Mutating a nanobody against a Rhizobium AraC-type domain protein

The target is an AraC-type arabinose-binding/dimerisation domain-containing protein from Rhizobium.

Target sequence, possibly one domain of the protein: MFGPMREYLRIPIRVEVVRADEIISASGERWDSVPHWAVECYGHGQMVVAETGVTLFNGSEALRAQPGDFVVRDHKGAFSVYDQTAFDQSFMPAHSAEVYKLHAA

Starting nanobody, numbered sequentially rather than by an antibody scheme: DVQLVESGGGLVQPGGSLRLSCAASGFTSSTLMLGWFRQAPGKEREFIGAIDVSSGRTWYAYSEKGRFTISRDNSKNTLYLQMNSLRPEDTAVYYCAAISSRPGSRRLTFYWGQGTLVTVSS

The two are predicted to dock like this:
């Protein structure tokens, strides 16, 4: 049972992001240009990289990131995939949030 | 319906070789890849390698590169896994999978076979 409405803001949670295009470009000889976790996923058999996209295996699931998509890794290590529009509606740069607060005051 | 039946598992000595087969049927245009996975007791299911249905290109888990080879007989819709230089740590249930896209989703659908046991032991 709830008393009067109380308003709270959800604490923002940082995530790690890489574009599928960067992983695809790196897949031959340039793994140093992508986040270390992506290299680890590839090495542990959690990631398959093709010209047409990146496939990520996560427990009993798999996700497909097409060129132009964003691969997001949350604080628990779970993956999700967003197209450009969904990404822009769902995430902001952590640096920009801190800079905005300093300047907007 | 997608159906997958693995065969060829059994007992093999360390250093030996074994070839697994997967008879696969019922594919649609949404089937992107055919793959091999394994699950050792008490561990999560582990990706071994896959073949892209449209291009025929193969990919392997980095740790398995060089010992295992995936091939496909398109005329029989059969996927193979050739395993060489087997070690006791390769003991697991080996699964064939068809991996298909879903309309409007970035999540893929897995269709699994029943698995075939490989035991590497003296």
């Amino acid at each position: 049972m709830f008393g009067p409405m109380r308003e709270y803001l959800r604490i923002p949670i940082r995530v790690e992001v890489v574009r599928a295009d960067e992983i695809i470009s790196a897949s031959g000889e340039r793994w140093d240009s992508v986040p270390h976790w992506a290299v680890e996923c590839y090495g542990h058999g959690q990631m398959v990289v093709a010209e047409t996209g990146v496939t990520l295996f996560n427990g009993s699931e798999a996700l497909r990131a097409q060129p132009g998509d964003f691969v997001v890794r949350d604080h628990k290590g779970a993956f999700s995939v967003y197209d450009q529009t969904a990404f822009d509606q769902s995430f902001m740069p952590a640096h920009s949030a801190e800079v905005y607060k300093l300047h907007a005051a | 319906d997608v159906q997958l039946v693995e065969s060829g598992g059994g007992l093999v000595q360390p250093g030996g070789s074994l070839r697994l087969s997967c008879a696969a049927s019922g594919f649609t245009s949404s089937t992107l890849m055919l793959g091999w996975f394994r699950q050792a007791p008490g561990k999560e299911r582990e990706f071994i390698g896959a073949i892209d249905v449209s291009s025929g290109r193969t990919w392997y888990a980095y740790s398995e590169k060089g010992r295992f080879t995936i091939s496909r007989d398109n005329s029989k819709n059969t996927l193979y896994l050739q395993m060489n230089s087997l070690r006791p740590e390769d003991t697991a249930v080996y699964y064939c999978a068809a991996i298909s896209s879903r309309p409007g989703s970035r999540r893929l659908t897995f269709y699994w076979g029943q698995g075939t046991l490989v035991t590497v032991s003296s």

All structures and binding effects here are computed, not measured.

Suppose the binder carried I99→W in CDR3. Would it be predicted to become a poorer binder?

Result: Yes, a far poorer one. I99 rests against F57 on a target strand, whereas the tryptophan candidate has no reliably modelled pose. Both side chains are hydrophobic, so the likely trouble is the bulk of the indole. The starting design remains the incumbent, the best so far.

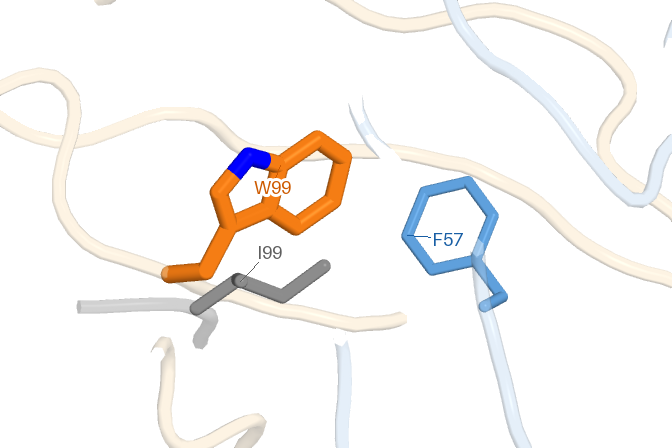
I99→W beside target F57, with the old side chain gray, the new one orange and target residues blue. Here and below, any dashes link polar atoms that lie close in one sampled model; some don't hold up in repeat predictions, and the text doesn't count them.

Does R57→H in CDR2 make for a better or a worse predicted binder?

Result: Neither; it stays comparable and is not adopted. Neither side chain touches the target steadily. Elsewhere, binder R45 reaches target S60, binder Y62 gains a backbone hydrogen bond with target H44, binder W59 trades target V49 for F57, and binder F47 leaves target V48. These shifts seem to balance out.

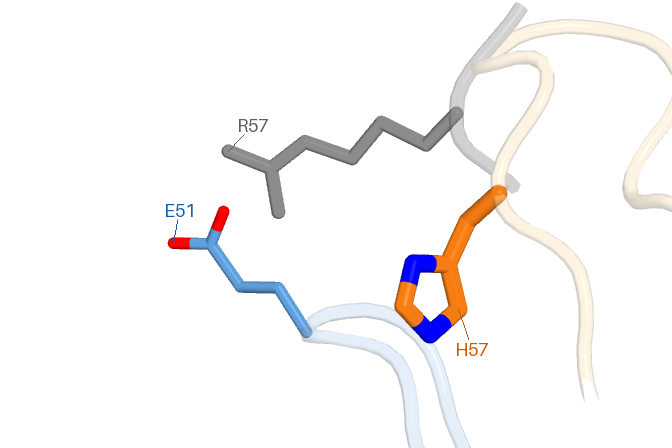
R57→H, shown with target E51.

Is predicted binding preserved in the candidate with S55→T, S101→Y and R106→Y?

Result: Yes, essentially preserved, and the incumbent stays. Binder position 55 makes no lasting contact either way, and Y101 only grazes target R64 and Q66. Like the arginine, Y106 pairs its backbone with target R64 and lies against V81. It loses the salt bridge to target D69 but hydrogen bonds to the backbone of D83, which may compensate.

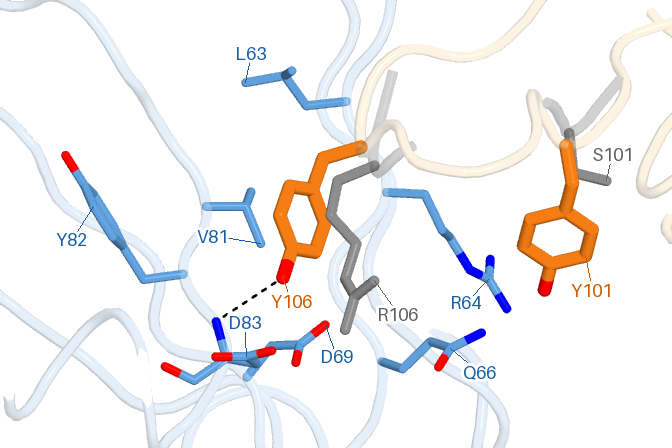
R106→Y and S101→Y with target R64, Q66, D69, V81 and D83.

How does predicted affinity change with S101→L, R106→H and F110→Q?

Result: Predicted affinity falls. No dependable pose emerges, and the three CDR3 mutations cannot be separated. S101 has no regular partner to lose, but the incumbent's F110 sits against target F57, E61 and A62, a surface that a flexible, polar glutamine probably covers less well.

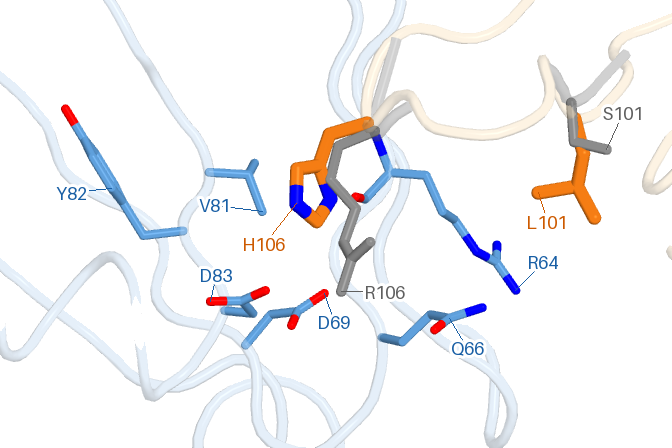
R106→H and S101→L with target R64, Q66, D69 and V81.

After R57→L, R106→E and R107→Q, is the binder expected to bind more or less avidly?

Result: Much less avidly, it seems. In the incumbent, R106 and R107 form salt bridges with target D69 and E61, respectively. This candidate removes both positive charges and may put an acid near D69. Poor charge matching is plausible, though the binder's placement is too uncertain to confirm it.

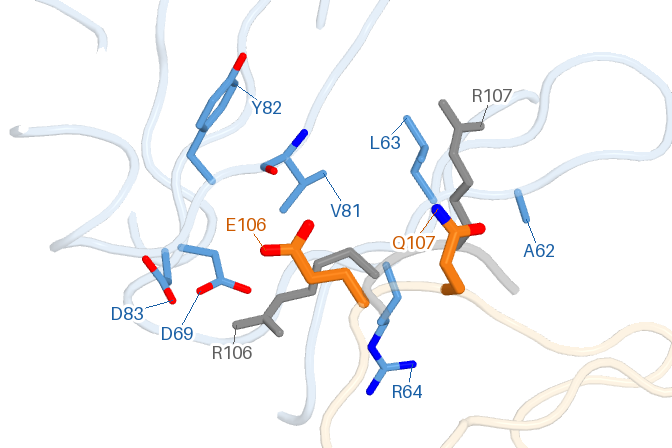
R106→E and R107→Q with target L63, R64, D69 and V81.

Are W59→I, I99→V and R106→W together favourable or unfavourable for predicted binding?

Result: Strongly unfavourable. The incumbent's W59, in CDR2, covers target V48, V49 and A50, while its I99 meets target F57. Shrinking both may loosen the hydrophobic packing, and tryptophan at 106 cannot form a salt bridge. Without a trustworthy pose, the share of each is unknown.

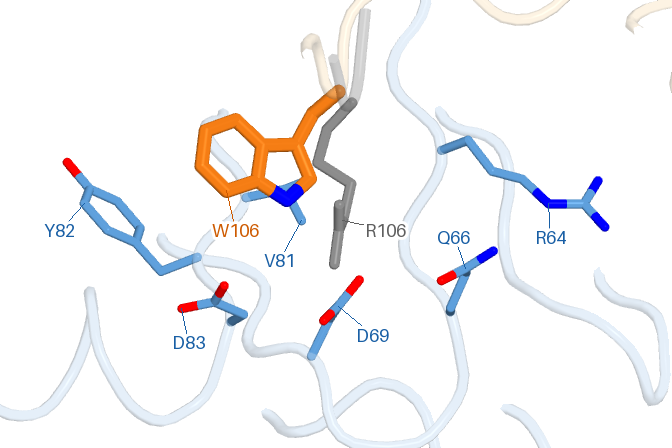
R106→W with target R64, D69, V81 and Y82.

Suppose R106→N were present alone. Would the nanobody be modelled as a poorer binder?

Result: Yes, a poorer one, with no settled position on the target. Asparagine is short and neutral, so it gives up the salt bridge to target D69 and probably offers V81 little surface. The earlier tolerance of tyrosine suggests that a ring can make up for lost charge where a small amide cannot.

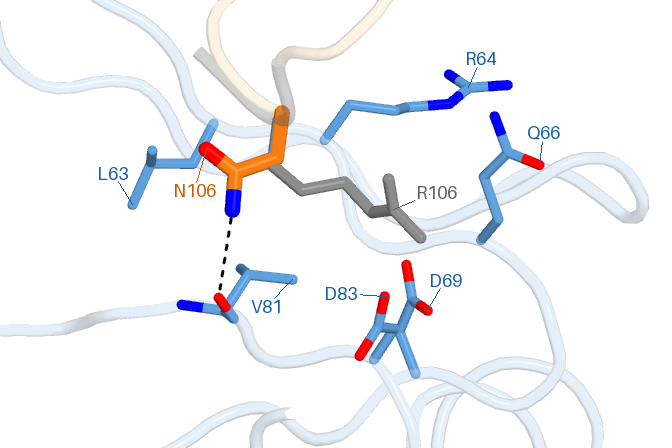
R106→N with target R64, D69 and V81.

Would R57→G, R106→K and F110→E turn this into a better or a worse binder?

Result: A worse binder, by prediction. Lysine retains the positive charge at 106, and R57 has no steady contact to lose. Glutamate at 110, however, replaces a ring with an acid next to target E61. Repulsion and lost packing could both contribute, but the bound arrangement is unresolved.

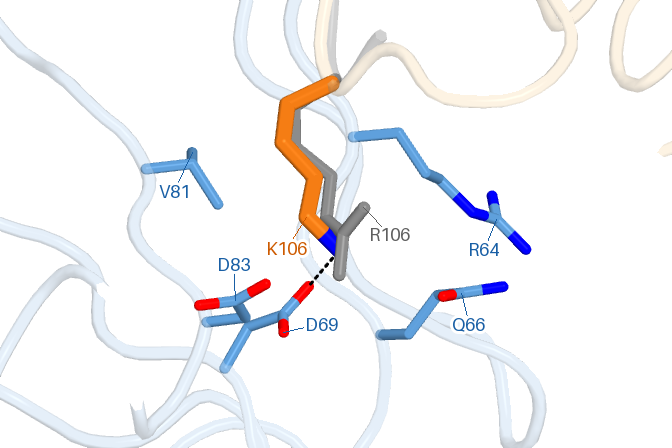
R106→K with target R64, D69, V81 and D83.

Is computed binding preserved with R57→G, L108→I and F110→W?

Result: No, it is greatly reduced. The incumbent's L108 pairs its backbone with target A62 and nestles against A62 and R64, with F110 nearby along the same strand. Both CDR3 replacements stay hydrophobic, yet no convincing complex results. Shape may matter here, since isoleucine branches closer to the backbone and tryptophan needs more room.

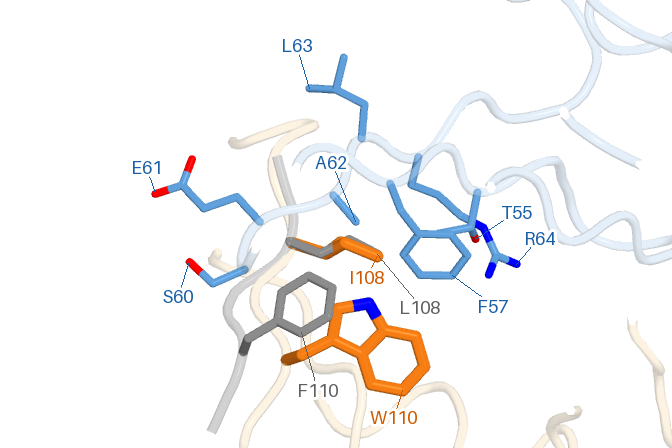
L108→I and F110→W with target F57, E61, A62 and R64.

What change in predicted affinity results from M33→N in CDR1?

Result: Predicted affinity falls. Methionine reaches V48 on a target strand, while the asparagine candidate cannot be placed with confidence. A short, polar side chain presumably lacks both the reach and the nonpolar surface to cover that spot.

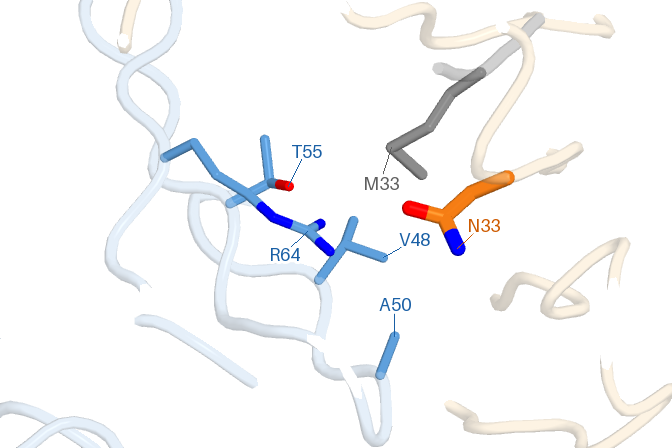
M33→N with target V48, A50, T55 and R64.

After R106→Y, L108→N and F110→N, does the binder hold the target more or less avidly?

Result: Far less avidly, the prediction suggests, and its pose is unclear. Y106 is tolerated in an earlier combination, so suspicion falls on the asparagines. They remove the nonpolar side chains that the binder lays over target F57, A62 and R64, although neither mutation is tested alone.

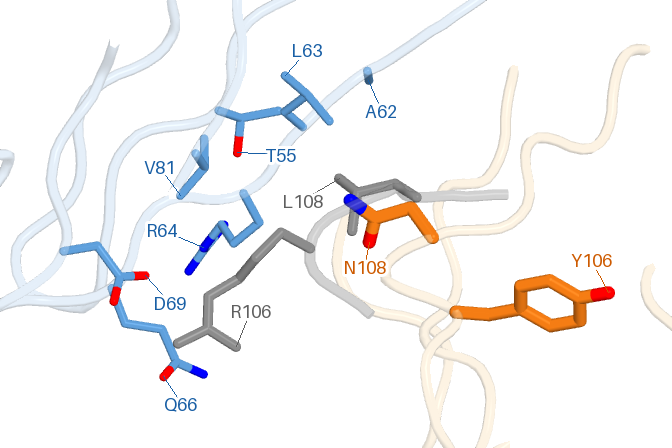
R106→Y and L108→N, overlaid on the incumbent's pose, with target A62, R64, D69 and V81.

Is W59→F favourable or unfavourable for predicted binding?

Result: Favourable, and this candidate becomes the incumbent. Phenylalanine touches the same target residues as tryptophan, V48, V49 and A50, while losing the hydrogen bond to the V49 backbone. The smaller ring may sit more comfortably in this version of the interface, but the contacts do not explain the gain.

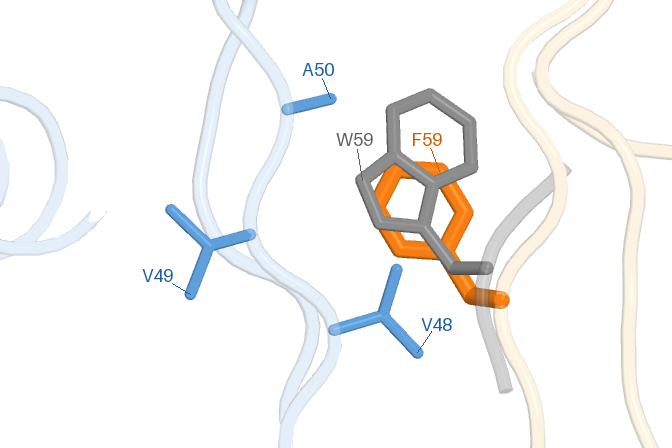
W59→F with target V48, V49 and A50.

Suppose R107→Y were added to the new incumbent. Would it be expected to bind more poorly?

Result: Yes, more poorly, so arginine stays. R107 forms a salt bridge with target E61 and leans on L63. Tyrosine could supply nonpolar surface but no positive charge. Although the candidate lacks a clear pose, this single mutation suggests that the charge pairing matters.

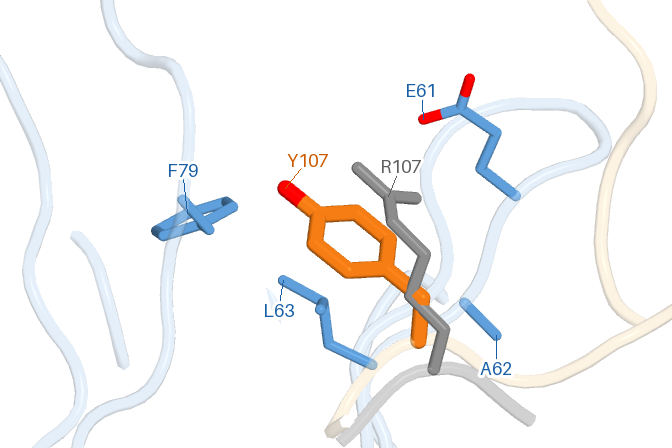
R107→Y with target E61, A62, L63 and F79.

Do R106→D, L108→W and F110→L give a better or a worse predicted binder?

Result: A much worse binder, with no credible bound arrangement. Aspartate may repel target D69, tryptophan may crowd target A62 and R64, and leucine removes the ring that spans target F57, S60, E61 and A62. Any or all could be responsible.

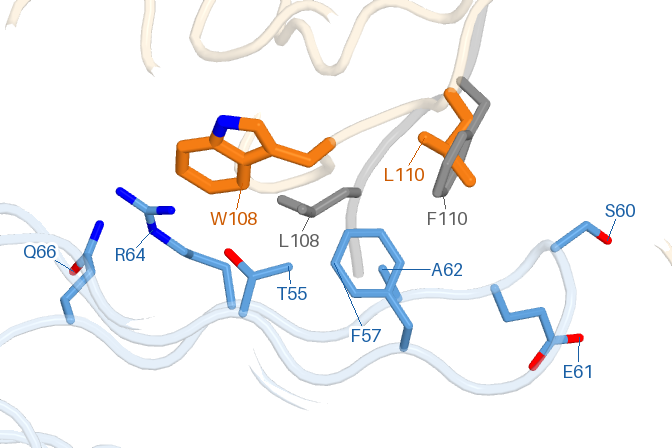
L108→W and F110→L, overlaid on the incumbent's pose, with target F57, E61, A62 and R64.

Is predicted binding preserved in the M33→Y candidate?

Result: Preserved and greatly improved, so Y33 joins F59 in the incumbent. In the preceding design, M33 simply rests on target T55. Tyrosine keeps that contact, adds packing against target F57, and hydrogen bonds to T55 and R64. A ring with a polar tip seems well matched to this mixed strand surface. The gain comes despite binder framework residues F37, F47 and Y62 losing their respective contacts with target F57, V48 and G43.

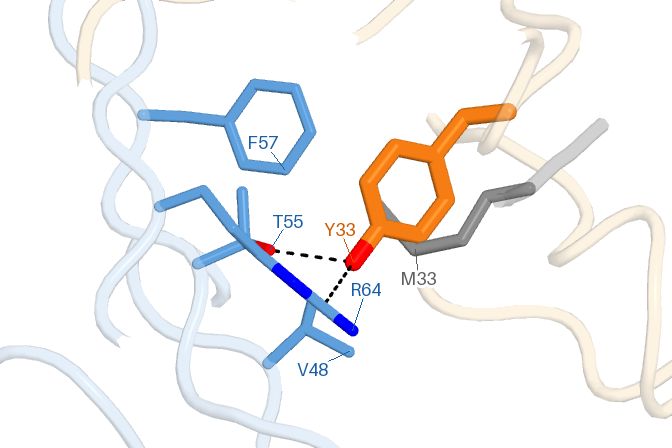
M33→Y with target V48, T55, F57 and R64.

How does predicted affinity respond to T58→A, F59→W and R106→H?

Result: Predicted affinity rises, and all three mutations are carried forward. Binder position 58 has no steady contact before or after. With Y33 present, F59 touches only target V48, whereas the restored tryptophan spans G45, V48 and F57, so the preferred ring may depend on its neighbours. H106 loses the salt bridge to target D69 but keeps the V81 contact and the backbone pairing with R64, adding a further hydrogen bond to that backbone. No single mutation can be given the credit.

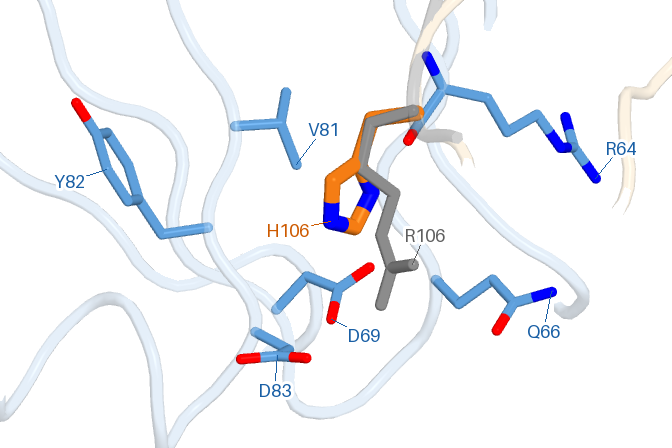
R106→H with target R64, D69, V81 and Y82.

After F110→L, is the binder predicted to bind more or less avidly?

Result: Much less avidly, it seems, and the incumbent stands. Phenylalanine covers target F57, S60, E61 and A62, but leucine reaches only A62. Binder L32 also loses target R64, and binder W59 loses target G45. New contacts from binder H106 to target D69 and Y82 do not make up the difference. The broad, flat ring apparently supplies something that hydrophobicity alone does not.

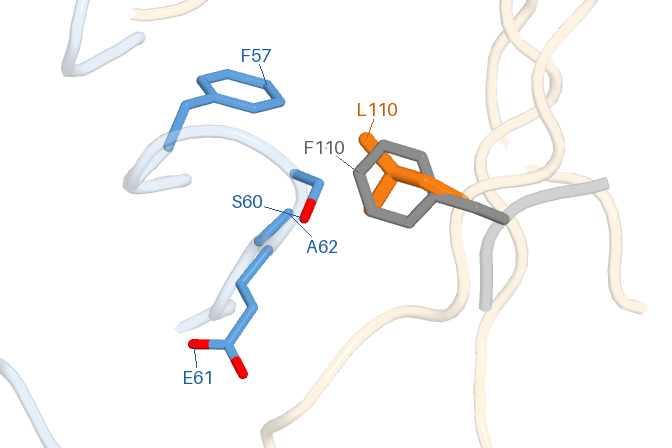
F110→L with target F57, S60, E61 and A62.

Is L108→Y favourable or unfavourable for computed binding?

Result: Highly unfavourable, so leucine is retained. L108 fits against target A62 and R64, while the tyrosine candidate finds no well-defined pose. A long, rigid ring may push the chains apart and disturb the backbone bond to A62. A snug site would also fit the losses in combinations carrying isoleucine, asparagine or tryptophan here.

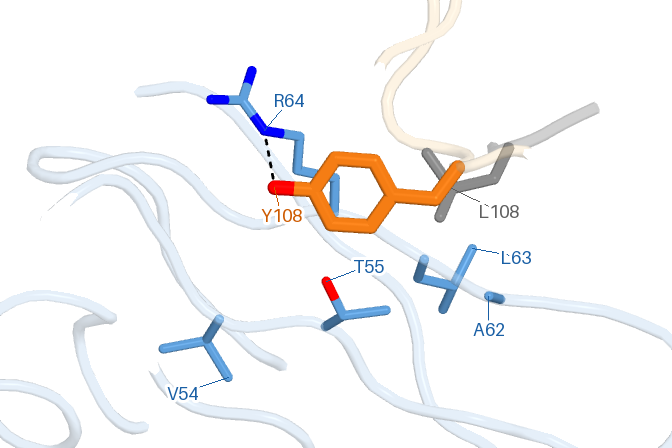
L108→Y with target T55, A62, L63 and R64.

The best design overall carries M33→Y, T58→A and R106→H, with position 59 back at tryptophan. It is predicted to bind far better than the start, and its interface is modelled with moderate confidence.

Final sequence: DVQLVESGGGLVQPGGSLRLSCAASGFTSSTLYLGWFRQAPGKEREFIGAIDVSSGRAWYAYSEKGRFTISRDNSKNTLYLQMNSLRPEDTAVYYCAAISSRPGSHRLTFYWGQGTLVTVSS

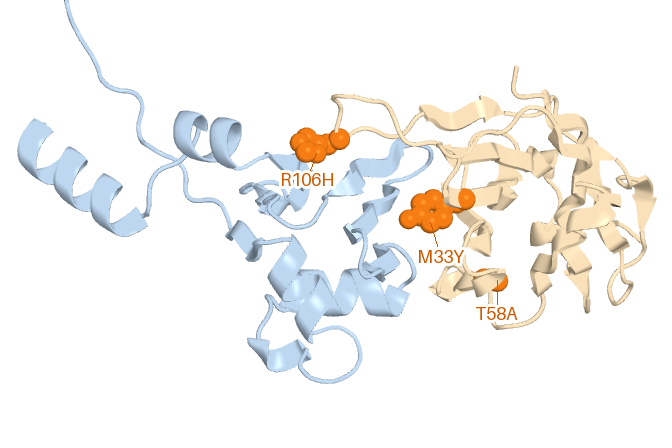
The whole final complex, with the target pale blue, the binder pale orange and side chains that differ from the start as orange spheres.

What does this target want from a binder? The predictions favour a CDR3 whose backbone pairs with the target strand at A62 and R64. Along it, they favour arginine at binder position 107 for target E61, leucine at 108, and phenylalanine at 110 over target F57 and its neighbours. Binder position 106 is more flexible: arginine, histidine and tyrosine can each keep the backbone pairing and cover target V81.

Around target F57, the predictions favour isoleucine at binder position 99, an aromatic ring at 59 that also covers target V48, and especially tyrosine at 33, which combines packing with hydrogen bonds to target T55 and R64. They argue against asparagine at binder positions 33 or 106, bulky rings at 99 or 108, losing the charge at 107, and replacing the phenylalanine at 110. Acids facing target D69 or E61 also look best avoided, though that evidence comes only from combined mutations.